# A nanobody against a TlpA family reductase

The starting design is a 121-residue nanobody, modelled against the Trp-Cys-Val-Pro-Cys motif of its target, a TlpA family protein disulfide reductase from a Chitinophagaceae bacterium.

Target: MGNPVSLADFKGKYVLLDFWASWCVPCRAENPNIVKAFRTYKDKGFTVLGVALERPDDKQLWMDAIHKDQLTWTQVSDFKFWNNDVAKLYGIAAVPQNFLIDPNGKIIEKNIKGEELEKMLTELFVN

Starting design: EVQLVESGGGLVQPGGSLRLSCAASGSIFSIIQMAWYRQAPGKGRELVAGIDTKGTTIYADSVKGRFTISRDNAKNTLYLQMNSLRPEDTAVYYCAFYSSRPGPGGMSEYWGQGTLVTVSS

Structure prediction before any mutation:
């Protein structure tokens, strides 16, 4: 999916806005944690929006990474590498980076991953 | 100006081992990660293994337990130890270096020309 997507499309949900890339080693290492979170909470008002910093020549690598890492949530890339429009809007200078966004569109956490991600989502959705 | 040169490829029997090396010919500003990719005849290029500056590694499922990626930070050299080789490992292997650079984009990508590994039964 390479079509433009806006954050407004996700109002009413908690969104993990995930800046990553198929070439990004630490991003790929974190992906299983995000998959677990998505599968656990996707029916409870949580979703992920993946924004990948890919070049045009990386399109197949990008699709392969999505498949192999089981990233079944909305994935977008404008294939502008570091000139990615969404990355520029959010001031992204490195990957991985993420933002947890509440149902009203407010950023409530930054760069949360691993056990911190699991703990945070448990607090939001279990208690 | 910077060239990556792979070496260590060749013909090997199934069950054998090879060690691939990748070295840069010039200065690379602030390397942040390195990876090995491979491309078998008639197939797309796929990730084999990756490593970052903190030692985080990733591996394709098909090579876990058989291949080990490592690096020599002092020489900016990347290695791939390939054990228990199988015919399906036959491919051209490419190294890639990623650096953080000043200027637009803030990152550069460097690729080697590839080294052929043939595993013949």

Numbering is sequential along each chain and follows no antibody scheme. The binder's Gln33, in CDR1, lies against target Trp23, Cys24 and Val25 and hydrogen-bonds to the backbone of Trp23 and Val25. In CDR2, Ile58 rests on the target's helical Val25, Arg28 and Ala29. In CDR3, Tyr98 meets target Trp23, Met107 covers Trp23, Phe81 and Trp82, and Glu109 forms a salt bridge with Arg55. Framework Tyr37 touches target Leu61.

All structures and effects are computed, not measured, and come from comparing predicted interfaces.

## p.Asp52Met and p.Met107Ile

With p.Asp52Met and p.Met107Ile, the design ranks worse than the starting baseline. Binder Asp52 only grazes target Val25 and Pro26, while Met107 lies across three aromatic rings. Branched isoleucine may follow those rings less well than flexible methionine, but the design has no reliable pose, and either replacement could be responsible.

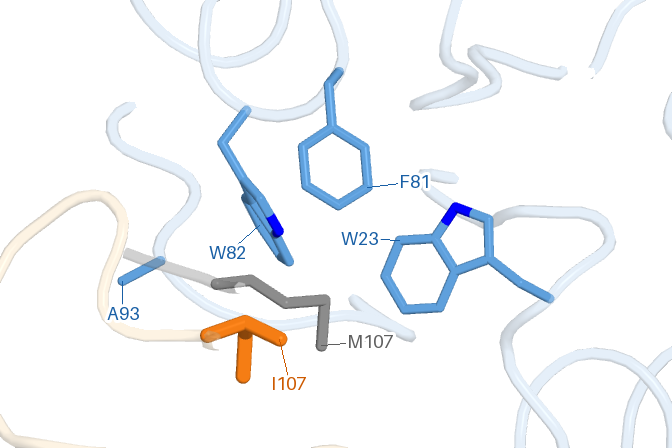
The p.Met107Ile replacement beside target Trp23, Phe81 and Trp82, with the old side chain gray, the new one orange and target residues blue. The close-ups each come from a single predicted structure, whose polar contacts are dashed; the description keeps to bonds found in a majority of the models.

## p.Gln33Tyr, p.Ile51Ser and p.Gly105Met

Together, p.Gln33Tyr, p.Ile51Ser and p.Gly105Met are predicted to diminish binding. Binder Ile51 and Gly105 are marginal to the baseline interface, whereas Gln33 bonds to the target backbone. Tyrosine may be unable to reproduce the amide's bonds, although the new contacts are uncertain.

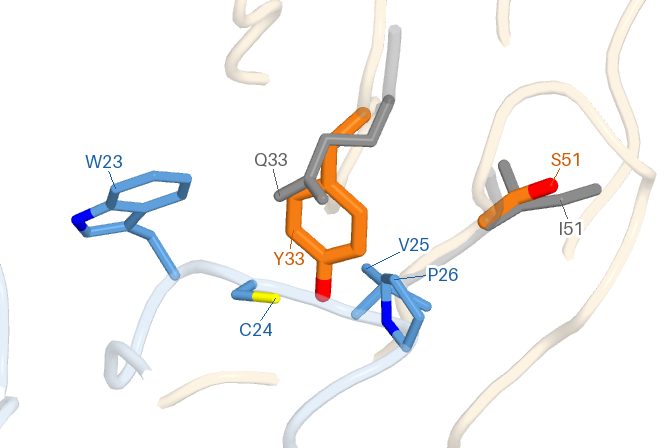
The p.Gln33Tyr and p.Ile51Ser replacements, laid onto the earlier pose near target Trp23 to Pro26.

## p.Gly105Ser

Computed binding goes down with p.Gly105Ser alone. This CDR3 glycine just brushes target Trp82 and Asn83, and the serine design cannot be placed with confidence. The loop may need a backbone shape that glycine adopts more easily, or may lack room for a side chain.

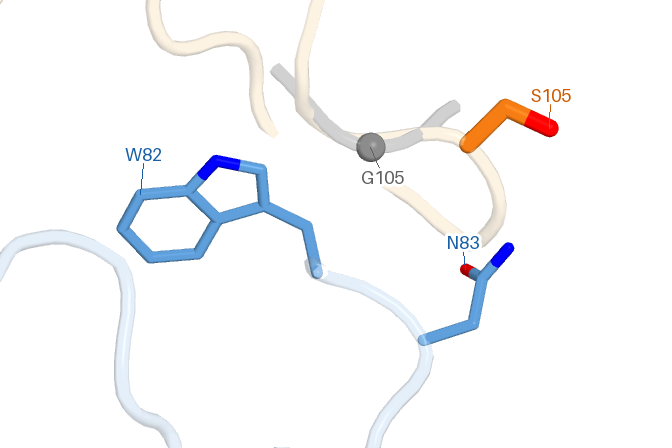
The p.Gly105Ser replacement beside target Trp82 and Asn83.

## p.Gln33Met, p.Ile58Phe and p.Tyr98Phe

The combination of p.Gln33Met, p.Ile58Phe and p.Tyr98Phe is expected to hurt. It removes the amide that bonds to the target backbone, enlarges the residue on the target helix and deletes a hydroxyl from the ring beside target Trp23. No dependable pose emerges, and the three effects cannot be separated.

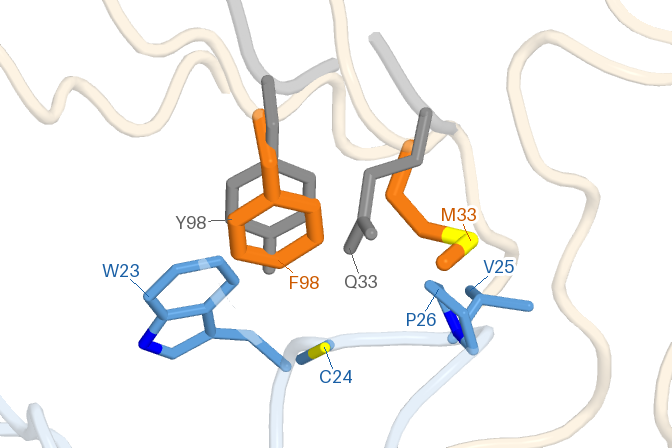
The p.Gln33Met and p.Tyr98Phe replacements, overlaid on the earlier pose with target Trp23 to Pro26.

## p.Gly50Met and p.Gly105Phe

A design carrying p.Gly50Met and p.Gly105Phe is less likely to bind, by the model. In the baseline, binder Gly50 skims target Val25, and Gly105 skims Trp82 and Asn83. Large side chains might crowd these spots or reshape the loops, but their placement is unresolved.

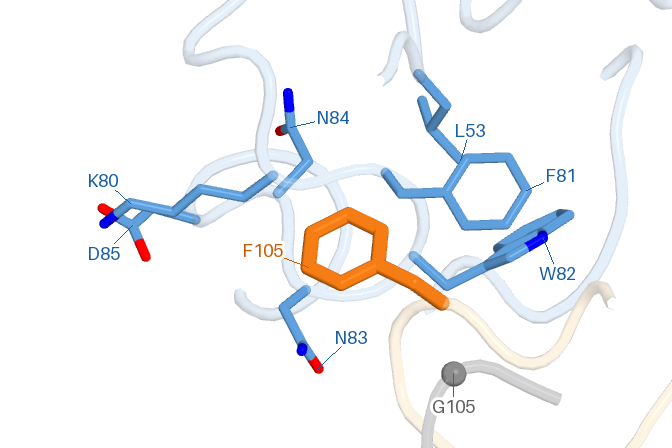
The p.Gly105Phe replacement on the earlier pose, near target Phe81, Trp82 and Asn83.

## p.Gly50Ser, p.Tyr98Phe and p.Gly105Gln

Combining p.Gly50Ser, p.Tyr98Phe and p.Gly105Gln lowers computed binding. Both lightly touching glycines acquire polar side chains, and the binder's ring against target Trp23 loses its hydroxyl. Restricted backbone freedom is one possible cause, with no trustworthy pose to confirm it.

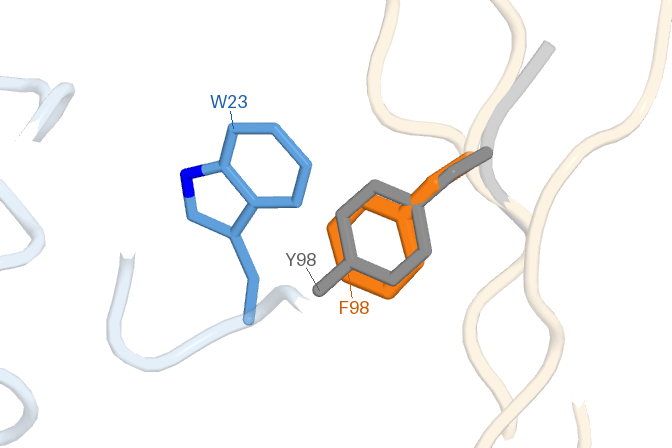
The p.Tyr98Phe replacement on the earlier pose, beside target Trp23.

## p.Ser100Leu

The p.Ser100Leu replacement is predicted to boost binding, and this design becomes the baseline. Binder Ser100 has no steady contact, but leucine nestles against target Cys24 and Pro26, and its backbone hydrogen-bonds to that of Val95. Covering this nonpolar patch plausibly anchors CDR3.

Other CDR3 contacts change too: Arg101 gains target Ala94 and Pro102 gains Trp82, while Met107 loses all its aromatic partners.

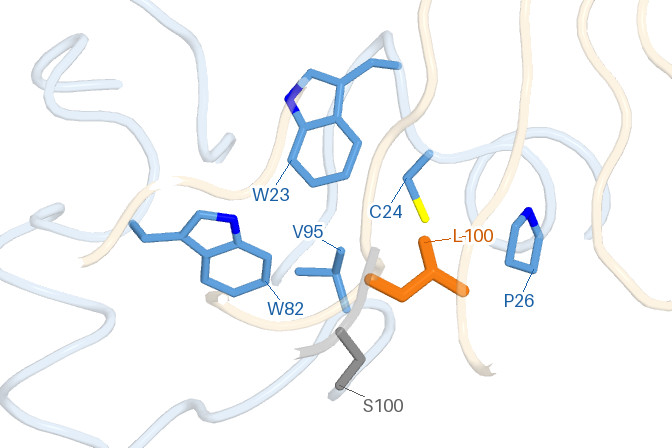
The p.Ser100Leu replacement near target Cys24, Pro26 and Val95, with the old binder laid onto the new pose.

## p.Thr57Ile and p.Tyr98His

Adding p.Thr57Ile and p.Tyr98His gives a design that ranks better, and both are carried forward. Binder position 57 has no steady contact before or after, and His98 keeps tyrosine's contact with target Trp23 using a smaller ring.

The pose shifts. Framework Arg45 gains a backbone hydrogen bond with target Gln60 and contact with Leu61, while binder Glu46 nears the like-charged target Asp64. Three binder residues lose target partners: Gln33 leaves Cys24, Leu100 leaves Pro26, and Asp61 gives up a salt bridge to Lys68. Neither replacement can be credited alone.

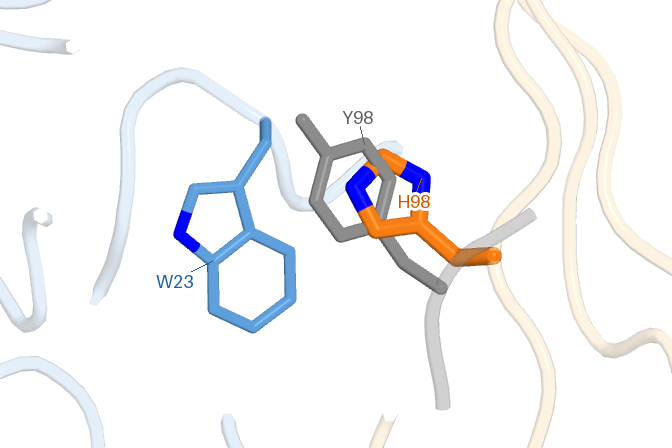
The p.Tyr98His replacement beside target Trp23.

## p.Ile58Val

With p.Ile58Val, computed binding goes down sharply. Binder Ile58 sits on target Val25, Arg28 and Ala29, and the valine design has no credible pose. Valine is similarly branched and only one carbon smaller, so the contacts do not explain so large a fall in this background.

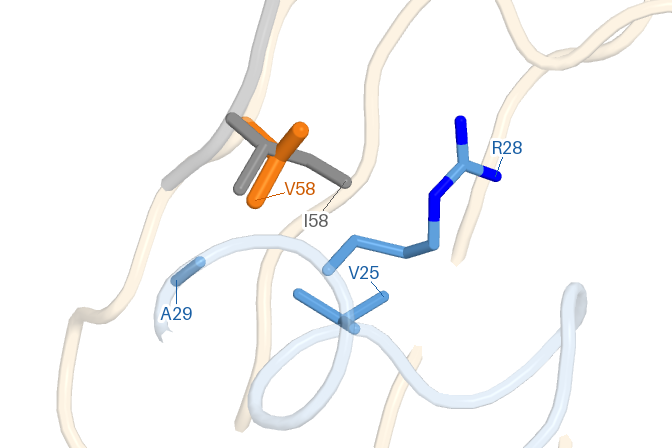
The p.Ile58Val replacement beside target Val25, Arg28 and Ala29.

## p.Gln33His, p.Asp52Glu and p.Thr56Gly

The design with p.Gln33His, p.Asp52Glu and p.Thr56Gly ranks far worse. All three original residues touch target Val25 in the current baseline. Swapping an amide for a ring, lengthening an acid and deleting a side chain may spoil that shared fit, though the resulting arrangement is uncertain.

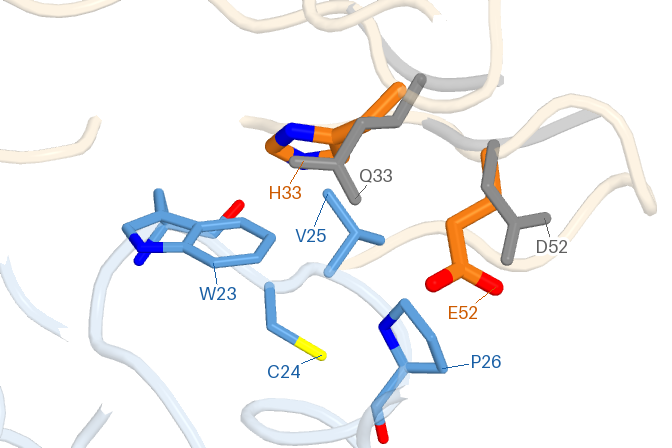
The p.Gln33His and p.Asp52Glu replacements on the earlier pose, near target Trp23 to Pro26.

## p.Gly50Leu and p.Gly105Arg

Introducing p.Gly50Leu and p.Gly105Arg is expected to hurt greatly. The binder's glycines make glancing contact with target Val25 and Trp82, respectively, and the model cannot settle on a pose once they are replaced. Limited room or lost flexibility would again fit.

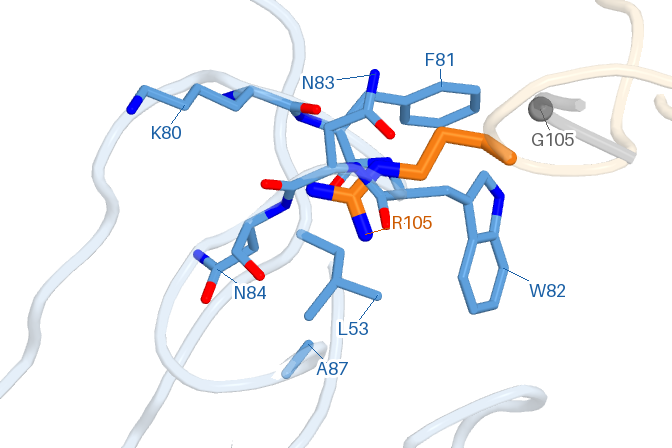
The p.Gly105Arg replacement on the earlier pose, near target Phe81, Trp82 and Asn83.

## p.Pro102Arg

By the model, p.Pro102Arg makes the nanobody more likely to bind, and it joins the baseline. Binder Pro102 no longer holds a steady target contact at this stage, and arginine makes none in this design. Removing proline's ring may free CDR3, but the contacts themselves offer no explanation.

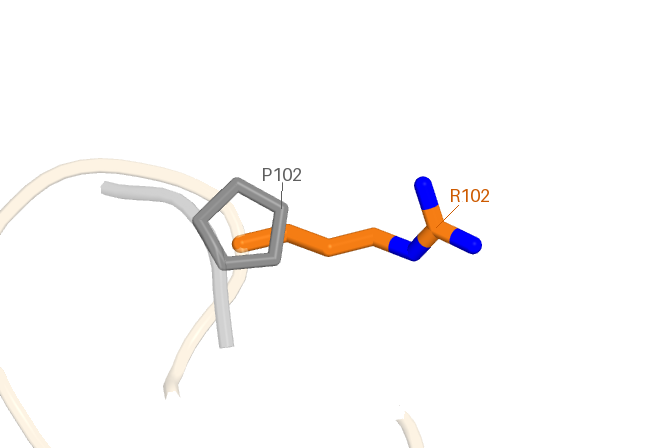
The p.Pro102Arg replacement, with no target residue close enough to draw.

## p.Asp52Ala and p.Ile58Pro

The pair p.Asp52Ala and p.Ile58Pro is predicted to diminish binding severely. Both original CDR2 residues lean on target Val25, and Ile58 also reaches Arg28 and Ala29. Alanine offers less surface, and proline may distort the backbone facing the helix; without a firm pose, both remain inferences.

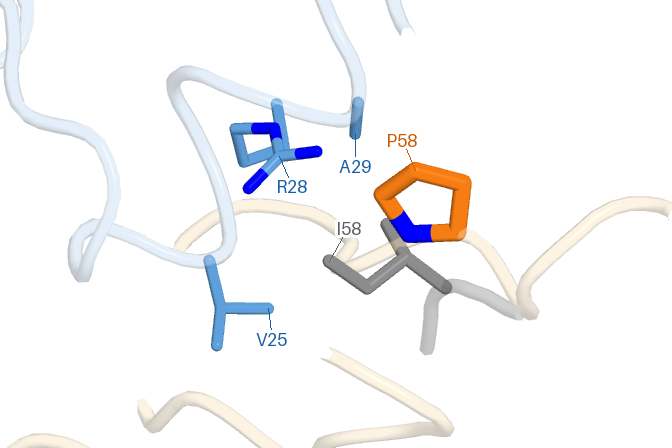
The p.Ile58Pro replacement on the earlier pose, beside target Val25, Arg28 and Ala29.

## p.Ile32Tyr, p.Ile58Val and p.Ser108Tyr

Computed binding goes up with p.Ile32Tyr, p.Ile58Val and p.Ser108Tyr, and all three enter the baseline. Binder position 32 still lacks a steady contact, and Val58 keeps isoleucine's partners on the helix. Unlike serine, Tyr108 reaches target Phe81 and Trp82, an aromatic surface suited to its ring.

As the pose shifts, binder Gln33 and Leu100 pick up contact with target Cys24, and Asp52 with Pro26. Framework Arg45 loses target Gln60 and Leu61, and Glu46 moves away from the repelling target Asp64. Since p.Ile58Val alone ranks far worse in an earlier baseline, its effect appears to depend on context. Tyr108 may compensate, but no design isolates it.

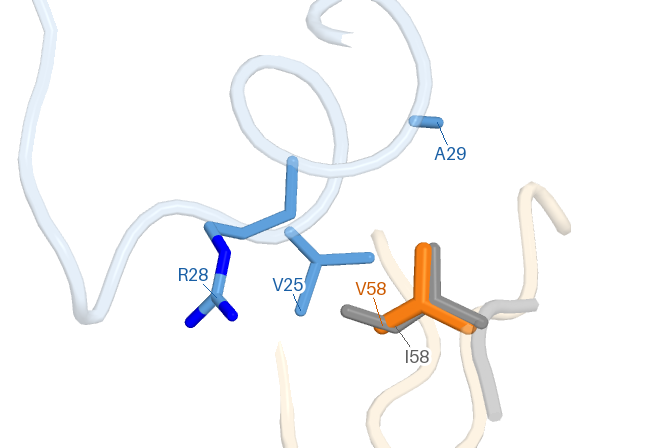
The p.Ile58Val replacement with target Val25, Arg28 and Ala29.

## p.Glu109Gly

The p.Glu109Gly design ranks about the same, so the baseline stands. Glycine forfeits the salt bridge and packing with target Arg55. Elsewhere, binder Arg45 and Arg102 gain hydrogen bonds with target Gln60 and Asn83, respectively, while Glu46 again nears target Asp64. These changes may cancel, or the bridge may contribute little.

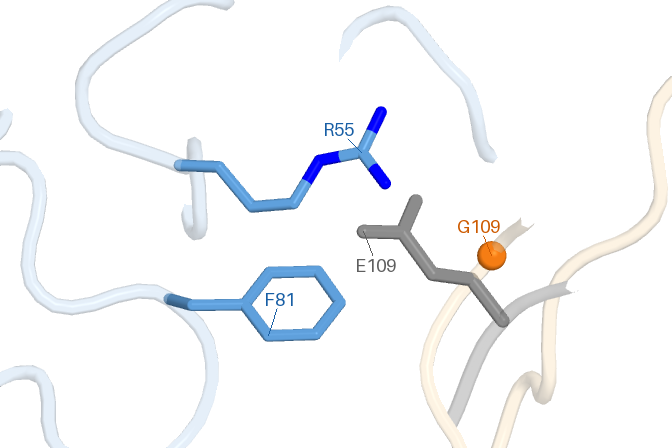
The p.Glu109Gly replacement near target Arg55 and Phe81.

## p.Ile31Leu

Predicted binding is essentially unchanged by p.Ile31Leu, which is not kept. Neither isomer makes steady contact with the target from this CDR1 position, consistent with a neutral exchange.

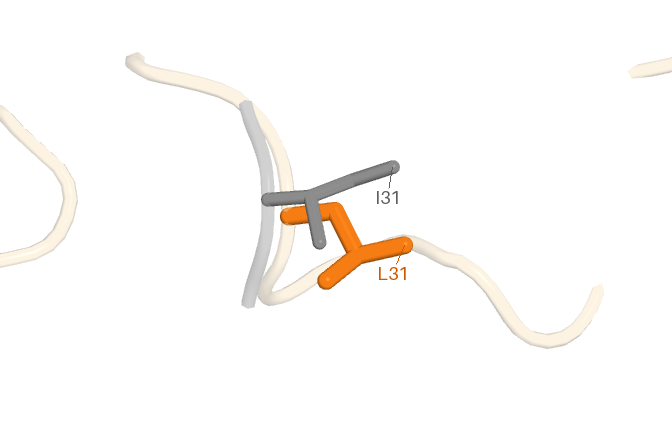
The p.Ile31Leu replacement, with no target residue near enough to show.

## p.Gln33Leu and p.Ile51Phe

With p.Gln33Leu and p.Ile51Phe, the model finds the design far less likely to bind. Leucine's side chain cannot supply glutamine's hydrogen bonds to target Trp23 and Val25, and phenylalanine adds bulk where binder Ile51 scarcely meets Val25. Either could matter, and the pose is left undetermined.

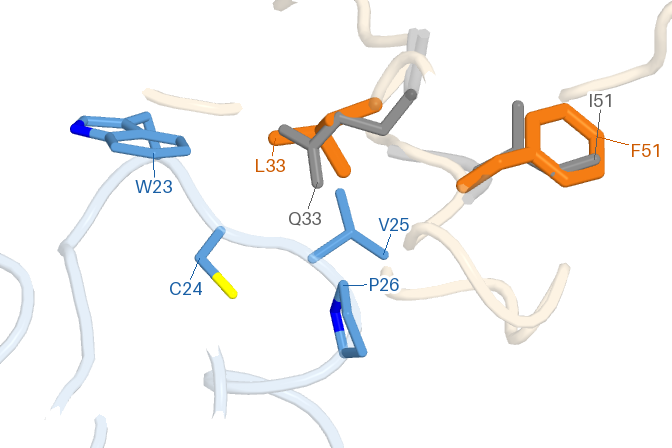
The p.Gln33Leu and p.Ile51Phe replacements on the earlier pose, near target Trp23 to Pro26.

## The resulting design

The best design carries p.Ile32Tyr, p.Thr57Ile, p.Ile58Val, p.Tyr98His, p.Ser100Leu, p.Pro102Arg and p.Ser108Tyr. It ranks far better than the start, and its interface is predicted with confidence.

Final sequence: EVQLVESGGGLVQPGGSLRLSCAASGSIFSIYQMAWYRQAPGKGRELVAGIDTKGTIVYADSVKGRFTISRDNAKNTLYLQMNSLRPEDTAVYYCAFHSLRRGPGGMYEYWGQGTLVTVSS

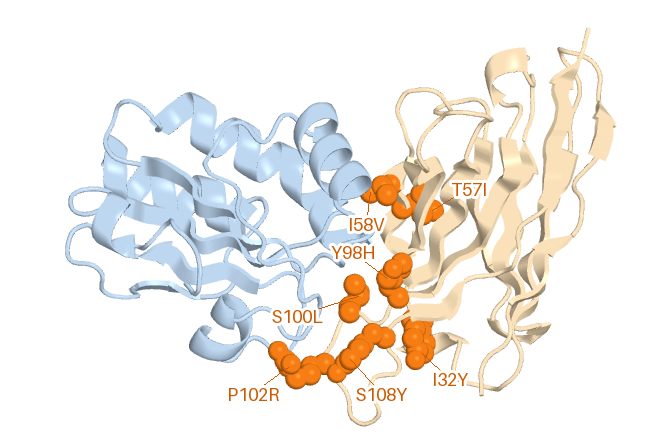
The final complex, with the target pale blue, the binder pale orange and side chains that differ from the start as orange spheres.

## What the target wants from a binder

The predictions favor a binder that surrounds target Trp23 to Pro26. An amide at binder position 33 bonds to this backbone, a ring at 98 meets Trp23, and Asp52 lies against Val25 and Pro26. A branched hydrophobic residue at 58 covers the adjoining helix, with valine tolerated only in some backgrounds. Leucine at 100, against target Cys24 and Pro26, is supported by an isolated replacement.

They also favor a CDR3 that engages the neighbouring target loops. In the final model, aromatic Tyr108 meets target Phe81 and Trp82, and Arg101 touches Ala94. Binder Arg102, though without steady contacts when introduced, here rests on target Trp82 and Ala93 and hydrogen-bonds to the backbone of Trp82, Ile92 and Ala93. At the edges, binder Tyr37 contacts target Leu61, Glu46 pairs with Lys68, and Glu109 forms an apparently dispensable bridge to Arg55.

The predictions disfavor side chains at binder position 105, where even serine alone ranks worse. They also argue against proline at 58 and against replacing Gln33, Gly50, Ile51 or Asp52, although that evidence comes entirely from combined replacements.